The site on this target, a bacterial nucleic acid-binding protein, posed a problem of mixed chemistry. Leucine and isoleucine side chains lay among arginines and aspartates on a mostly helical surface, so a binder had to cover nonpolar groups while accommodating charges of both signs.

Target sequence: MIVISDTSVITNLAAIQHLYLLPQLYNQIIIPEAVYRELVDIDPPVPGTLEIQAASWGEIRQVVNRGVVERLQRDVRLDLGESEAIALALELNADLLLIDERRGRAEADRLGIRITGVLGILVESKRQNLIIAVKPLVNSLIATSEFRVSSALYALILDRVDES

Starting minibinder, 92 residues: QNFFDRLFKKFLNDDDDDDDELVPVDDAFDIFDFFYYLYQEEAGEDDQDLKQAARSRIRSVADDDDFITRKEFRELLQRFEDDFDERLKRRQ

Backbone model:
């Protein structure tokens, strides 16, 4: 199973201290070079900066086809990390791309790449009995200013996992 | 089958007086993606072409202000479910 991650999934899971779910669900993930640089070169550090450097389950990969990366940046206006994540997903015929940014998700869908995000990871983690409850973790994500979920989606997720 | 319609009514307020209420397209995408996740898991099938087609339809119905009415969104969801069910019948 080939699973590739963008930056925000890593930072969001690390922010709620659940980055460990990635190896538990997927065994290994592939991290594009630009995503890795964004995580480790940032000052001050963000959630995930230290954890990803110690992660034996994360494999850093460079994109071979830079033309695809450049076209995604120019024509779709994706940032470098998103562009490398999508380009690498095509190049490796990835089974799953972990991505939360809307424009990147839309382009991945257009290209036929299977995607999920942090919310899907939490729902699947409960289904596999890796976590006890989704609700406290979603509430923790919402407490950050960068994570947004509509009240309708919030209610839907909690109903799905029997935590209404 | 009306799987998406039941979810829509349960979680998106099924008051018929609200049919003209505007939904941000970004919220519609998020809700559709999760509904799609639920439906594909129940059906045991994944059809990325149909998923992409439904997302394109949401975009095409939305105006330049990136809004869609609740009625339009409900109708899009029902059409997607019908298309998905048709694909499942052909596979069986």

All structures and binding outcomes here were computed, and nothing was measured. Each variant was made from the best design up to that point, called the parent, and compared with it. Replacements always refer to the binder.

## Variant 1: Y37F

The Y37F variant, modelled in complex with the target, was seemingly no different as a binder. In helix 2, Y37 had only grazed target V123 and E124. The variant could not be placed reliably, so the effect of removing the hydroxyl on those contacts was unknown. The starting design remained the parent.

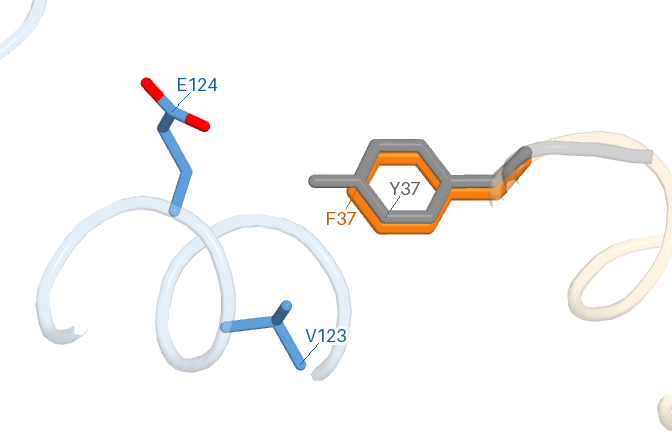
Y37F near target V123 and E124, with the old side chain in gray, the new one in orange and target residues in blue. Here and below, any dashes link polar atoms that lie close in one sampled model; a bond that most other predictions lack is treated as absent in the text.

## Variant 2: D26W, Q52D, R55H

Together, D26W, Q52D and R55H likely disfavored complex formation. D26, in helix 2, had held target R102 through packing, a salt bridge and a backbone hydrogen bond. In helix 3, Q52 had rested against target D109 and R110, and R55 had paired with D109. The new pose was uncertain, but lost charge pairs and an added acid near D109 were plausible costs. The set was dropped.

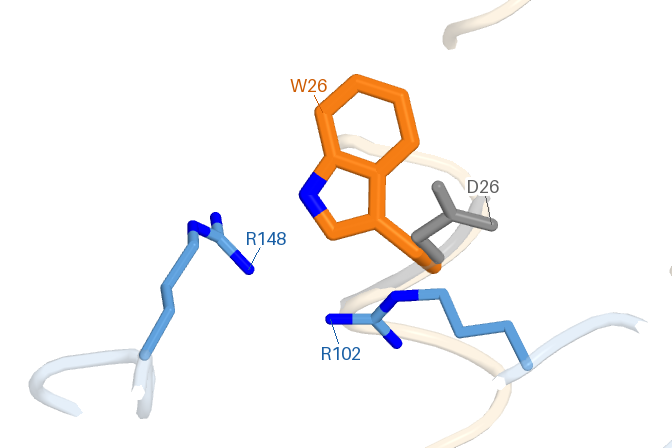
D26W with target R102 and R148, the variant laid onto the earlier design's pose.

## Variant 3: D26L, F35Y, R55A

The variant carrying D26L, F35Y and R55A was predicted to engage the target less strongly than the parent did. Leucine and alanine could not form the salt bridges to target R102 and D109, while tyrosine added a hydroxyl to a helix 2 ring that had packed on target L156. No dependable pose emerged, and any of the three could have been responsible. None was kept.

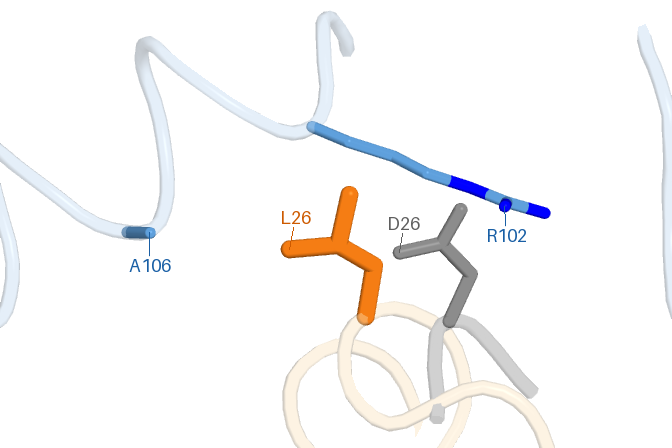
D26L with target R102 and A106.

## Variant 4: I31V, L38D, Q52R

Modelled with the target, the I31V, L38D and Q52R variant was seemingly a weaker binder. In helix 2, I31 had brushed target S150 and A152, and L38 had lain against R160. The replacements shortened the first, charged the second and put an arginine where Q52 had met target R110. Lost nonpolar surface or repulsion may have mattered, though the complex was too uncertain to tell. The parent stood.

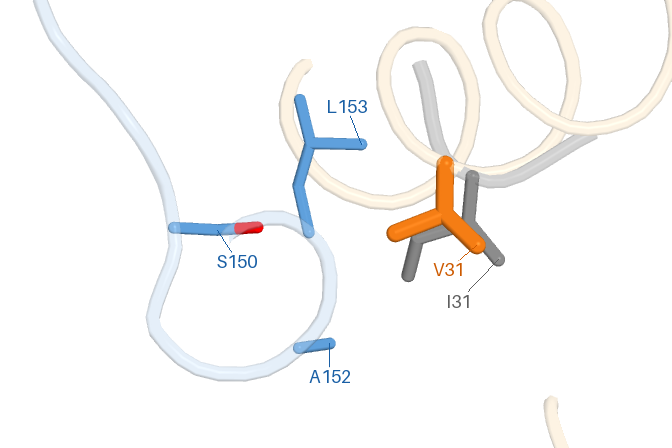
I31V with target S150, A152 and L153.

## Variant 5: F34M, E41D, K51Q

F34M, E41D and K51Q in combination likely hindered complex formation and were discarded. F34, in helix 2, had packed against target L153, L156, I157 and R160. E41 in the same helix had paired with target R160, and K51 in helix 3 with D109. A flexible chain in place of a ring, a shorter acid and a neutralized base could each have loosened the fit, but no reliable pose was available to distinguish them.

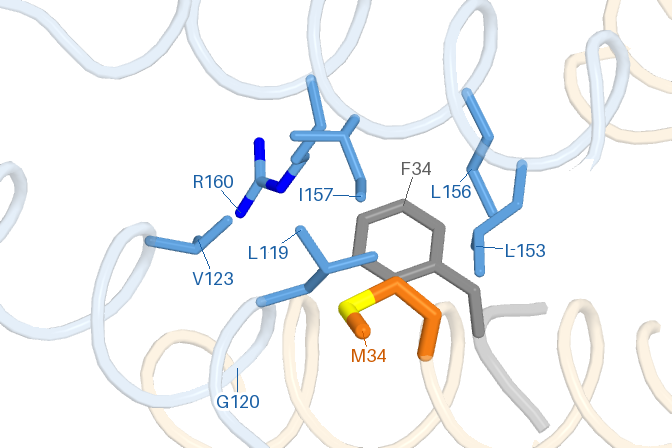
F34M with target L119, G120, V123, L153, L156, I157 and R160.

## Variant 6: F3E, E21A

With F3E and E21A, the binder was predicted to engage the target far more strongly than the parent did. Neither F3 in helix 1 nor E21 in a loop had made steady contact. A21 still made none, and E3 only just reached target R160.

The larger change was elsewhere in helix 1. Binder R6 gained a salt bridge to target D159 and L7 packed on D159 and R160, while F11 lost contact with A155 and D159. An acid near R160 may have helped the helix settle differently, but the replacements were not tested separately. This variant became the parent.

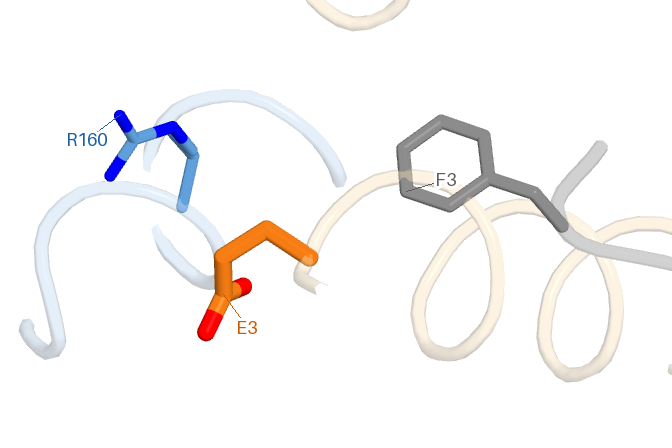
F3E with target R160, the old binder laid onto the new pose.

## Variant 7: P24E

The P24E variant was seemingly no different as a binder in the modelled complex. P24, in a strand, had made no steady contact, whereas E24 formed a salt bridge with target R148. Binder D27 also paired with target R102, but Q48 and Q52 lost their packing on target G112 and R110. Gains and losses may have cancelled, and the replacement was not retained.

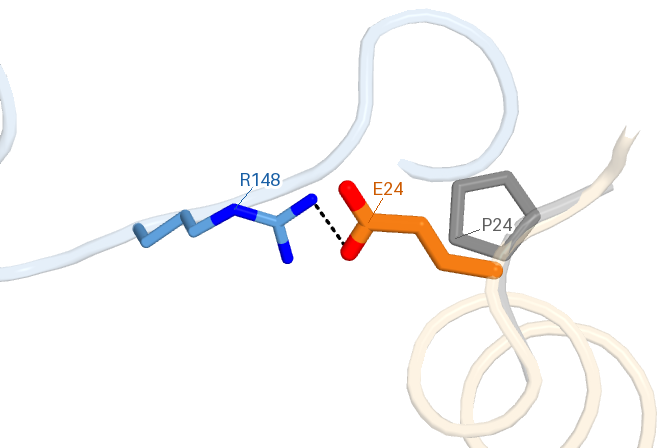
P24E with target R148.

## Variant 8: Y37F

Y37F, tried on the new parent, likely left complex formation unaffected. Neither tyrosine nor phenylalanine made lasting contact with the target, suggesting that the hydroxyl contributed little. The parent kept Y37.

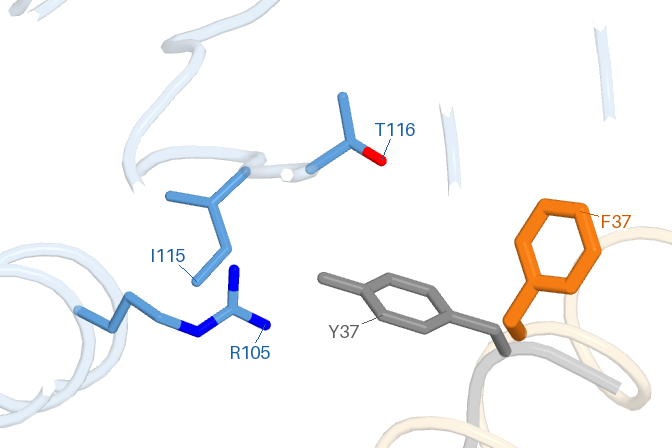
Y37F with target R105, I115 and T116.

## Variant 9: F34A

The F34A variant was predicted to engage the target far less strongly than the parent did, and it was set aside. Alanine removed the ring that had covered target L153, L156, I157 and R160, and the binder no longer had a well-defined placement. Because this replacement stood alone, it pointed to F34 as a hydrophobic anchor.

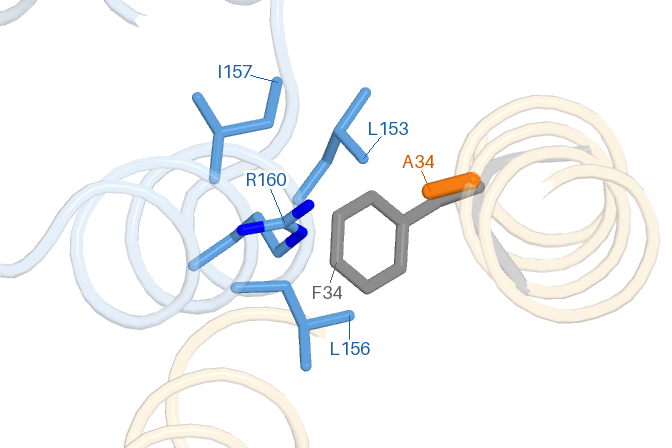
F34A with target L153, L156, I157 and R160, the variant laid onto the earlier design's pose.

## Variant 10: D46A

In the modelled complex, the D46A variant seemed about as good a binder as the parent. The loop residue D46 had packed on target R114, and alanine gave up that contact. Meanwhile binder F11 gained packing on target A152, and I31 on L153 and L156. The loop contact appeared dispensable or compensated, and the parent was unchanged.

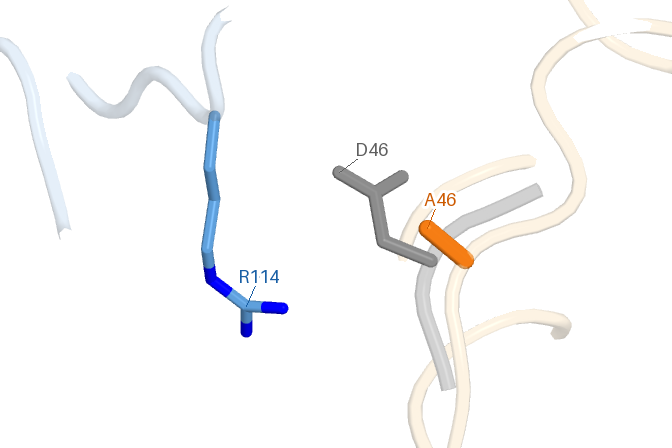
D46A with target R114.

## Variant 11: F34Y, L38A

F34Y with L38A likely disfavored complex formation by a wide margin. Tyrosine brought a polar hydroxyl to the ring facing target L153, L156 and I157, and alanine removed the side chain that had leaned on R160. Burying a hydroxyl without a partner is costly, but with the pose unresolved and two changes at once, that was only one possible cause. Neither went forward.

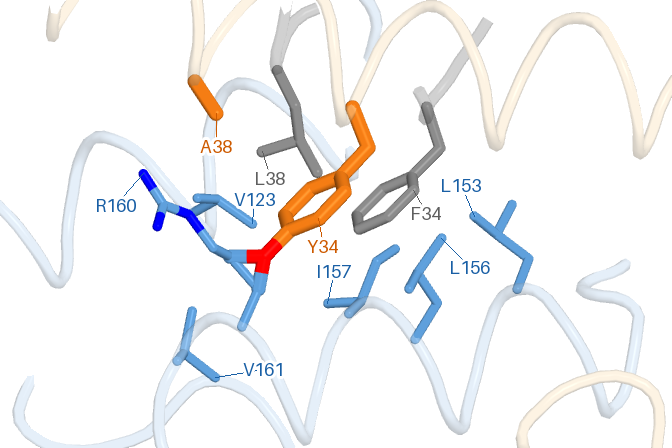
F34Y and L38A with target V123, L153, L156, I157, R160 and V161.

## Variant 12: Q48M

The Q48M variant was expected to engage the target more strongly than the parent did. Both the old and new helix 3 residues packed on target G112, and binder R55 now packed on D109. Glycine has no side chain to shield the backbone, and nonpolar methionine may have lain against it with less cost in lost hydration than an amide. This variant became the parent.

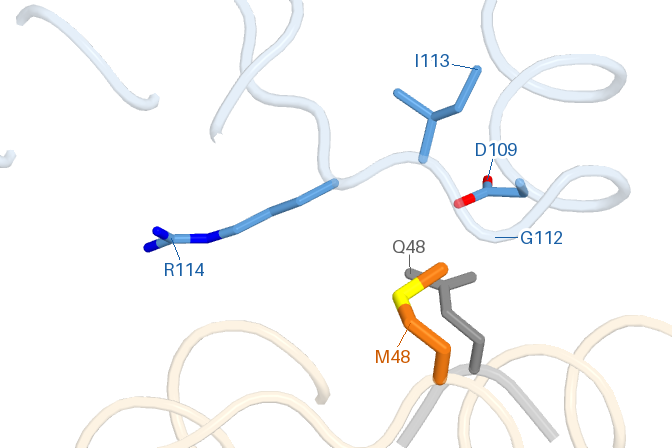
Q48M with target D109, G112, I113 and R114.

## Variant 13: D30K, F35M

The D30K and F35M variant, modelled with the target, was seemingly a much weaker binder. D30, in helix 2, had formed a salt bridge with target R102, so lysine presumably turned attraction into repulsion. Methionine also displaced the ring that had sat on target L156. The model gave no trustworthy arrangement, and the two effects could not be separated. Both were dropped.

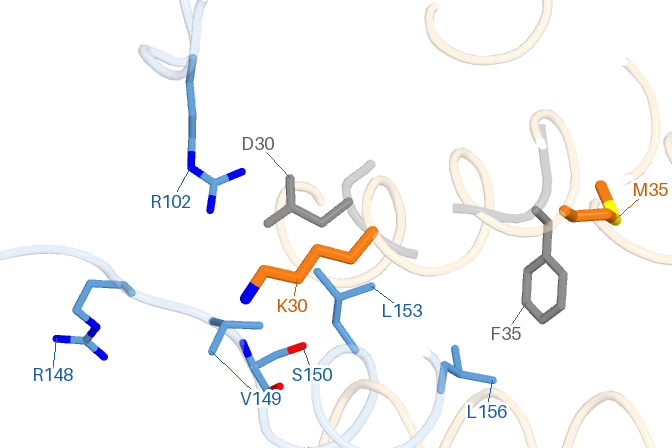
D30K and F35M with target R102, R148, V149, S150, L153 and L156, the variant laid onto the earlier design's pose.

## Variant 14: F35L

F35L likely disfavored complex formation severely and was not kept. F35 had packed on target L156, but leucine made no steady contact, and new packing of binder K10 on target D159 did not make up for it. Hydrophobicity alone therefore seemed insufficient. The position appeared to need phenylalanine's shape and nonpolar character together, consistent with the weaker predictions for the combinations containing tyrosine or methionine there.

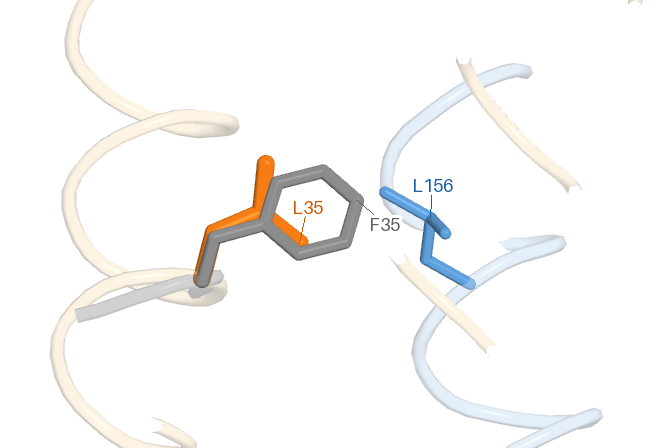
F35L with target L156.

## Variant 15: F11Y, Q52A

With F11Y and Q52A, the binder was predicted to engage the target about as strongly as the parent did. Y11, in helix 1, preserved the packing on target L156. Q52 had hydrogen-bonded to the backbone of target D109 and R110, whereas alanine only skimmed D109. Binder D46 also lost its packing on target R114. Those hydrogen bonds seemed nonessential, unless the tyrosine offset their loss. The parent was retained.

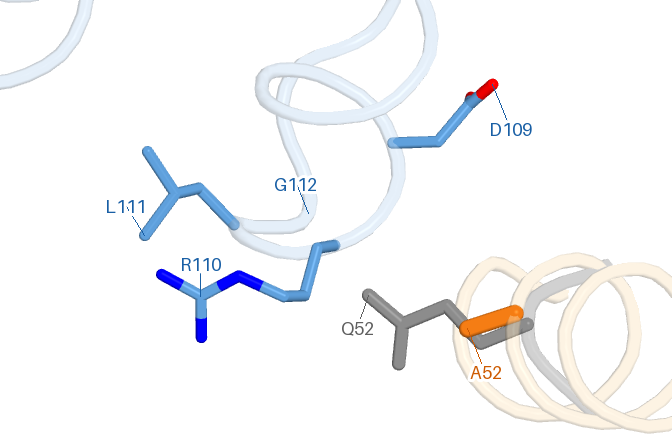
Q52A with target D109, R110, L111 and G112.

## Variant 16: L12I, Y37F, Q40E

Modelled in complex with the target, the L12I, Y37F and Q40E variant was seemingly a stronger binder. Position 12, in helix 1, had no steady contact before or after, and F37 lost the faint contact of Y37 with target V123 and E124. In helix 2, Q40 had hardly reached target R114, but E40 formed a salt bridge with it, while binder D46 lost its own. Binder I31 also gained packing on target L156.

Y37F alone had twice made little difference, and the new charge pair was a plausible contributor, but neither Q40E nor L12I was isolated. All three were carried forward.

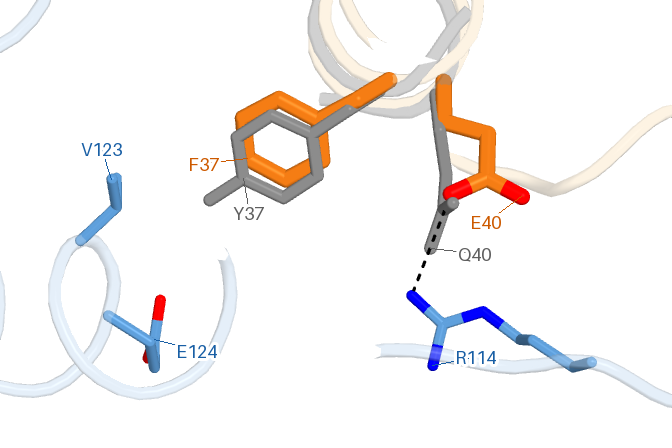
Y37F and Q40E with target R114, V123 and E124.

## The resulting design

Variant 16 was the best overall, carrying F3E, L12I, E21A, Y37F, Q40E and Q48M. Its interface was modelled with confidence, and it was predicted to bind far better than the starting design.

Final sequence: QNEFDRLFKKFINDDDDDDDALVPVDDAFDIFDFFYFLYEEEAGEDDMDLKQAARSRIRSVADDDDFITRKEFRELLQRFEDDFDERLKRRQ

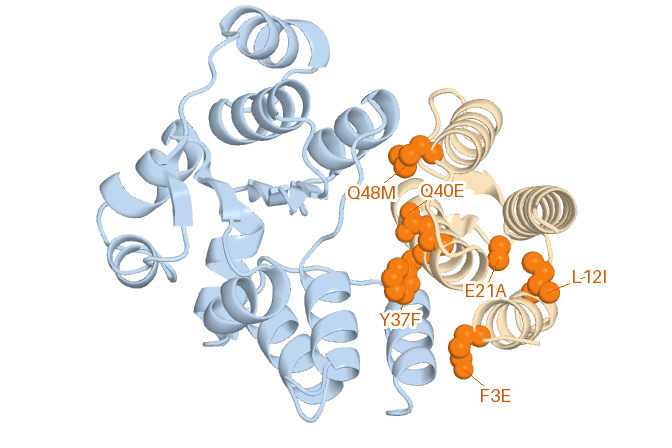
The whole final complex, with the target in pale blue, the binder in pale orange and side chains that differ from the start as orange spheres.

## What this target wants

Most clearly, the predictions favored phenylalanine at binder positions 34 and 35, covering the target patch of L153, L156 and I157, with F11 and I31 also packing on L156. Methionine was preferred to glutamine at position 48, against target G112.

Around that core, the favored design matched charges. Binder acids D26 and D30 met target R102, D33 met R105, E40 met R114 and E41 met R160. Binder bases R6 and K10 met target D159, and K51 and R55 met D109. E3 and L7 added packing near target R160. Support for these positions came from modelled contacts and combined replacements, so their individual worth was less certain.

The predictions tolerated alanine at 46, and tyrosine at 11 together with alanine at 52, while an extra salt bridge from position 24 brought no net gain. They argued most strongly against shrinking either F34 or F35 and, more tentatively, against adding hydroxyls to those rings or removing or reversing the charges facing target R102 and D109.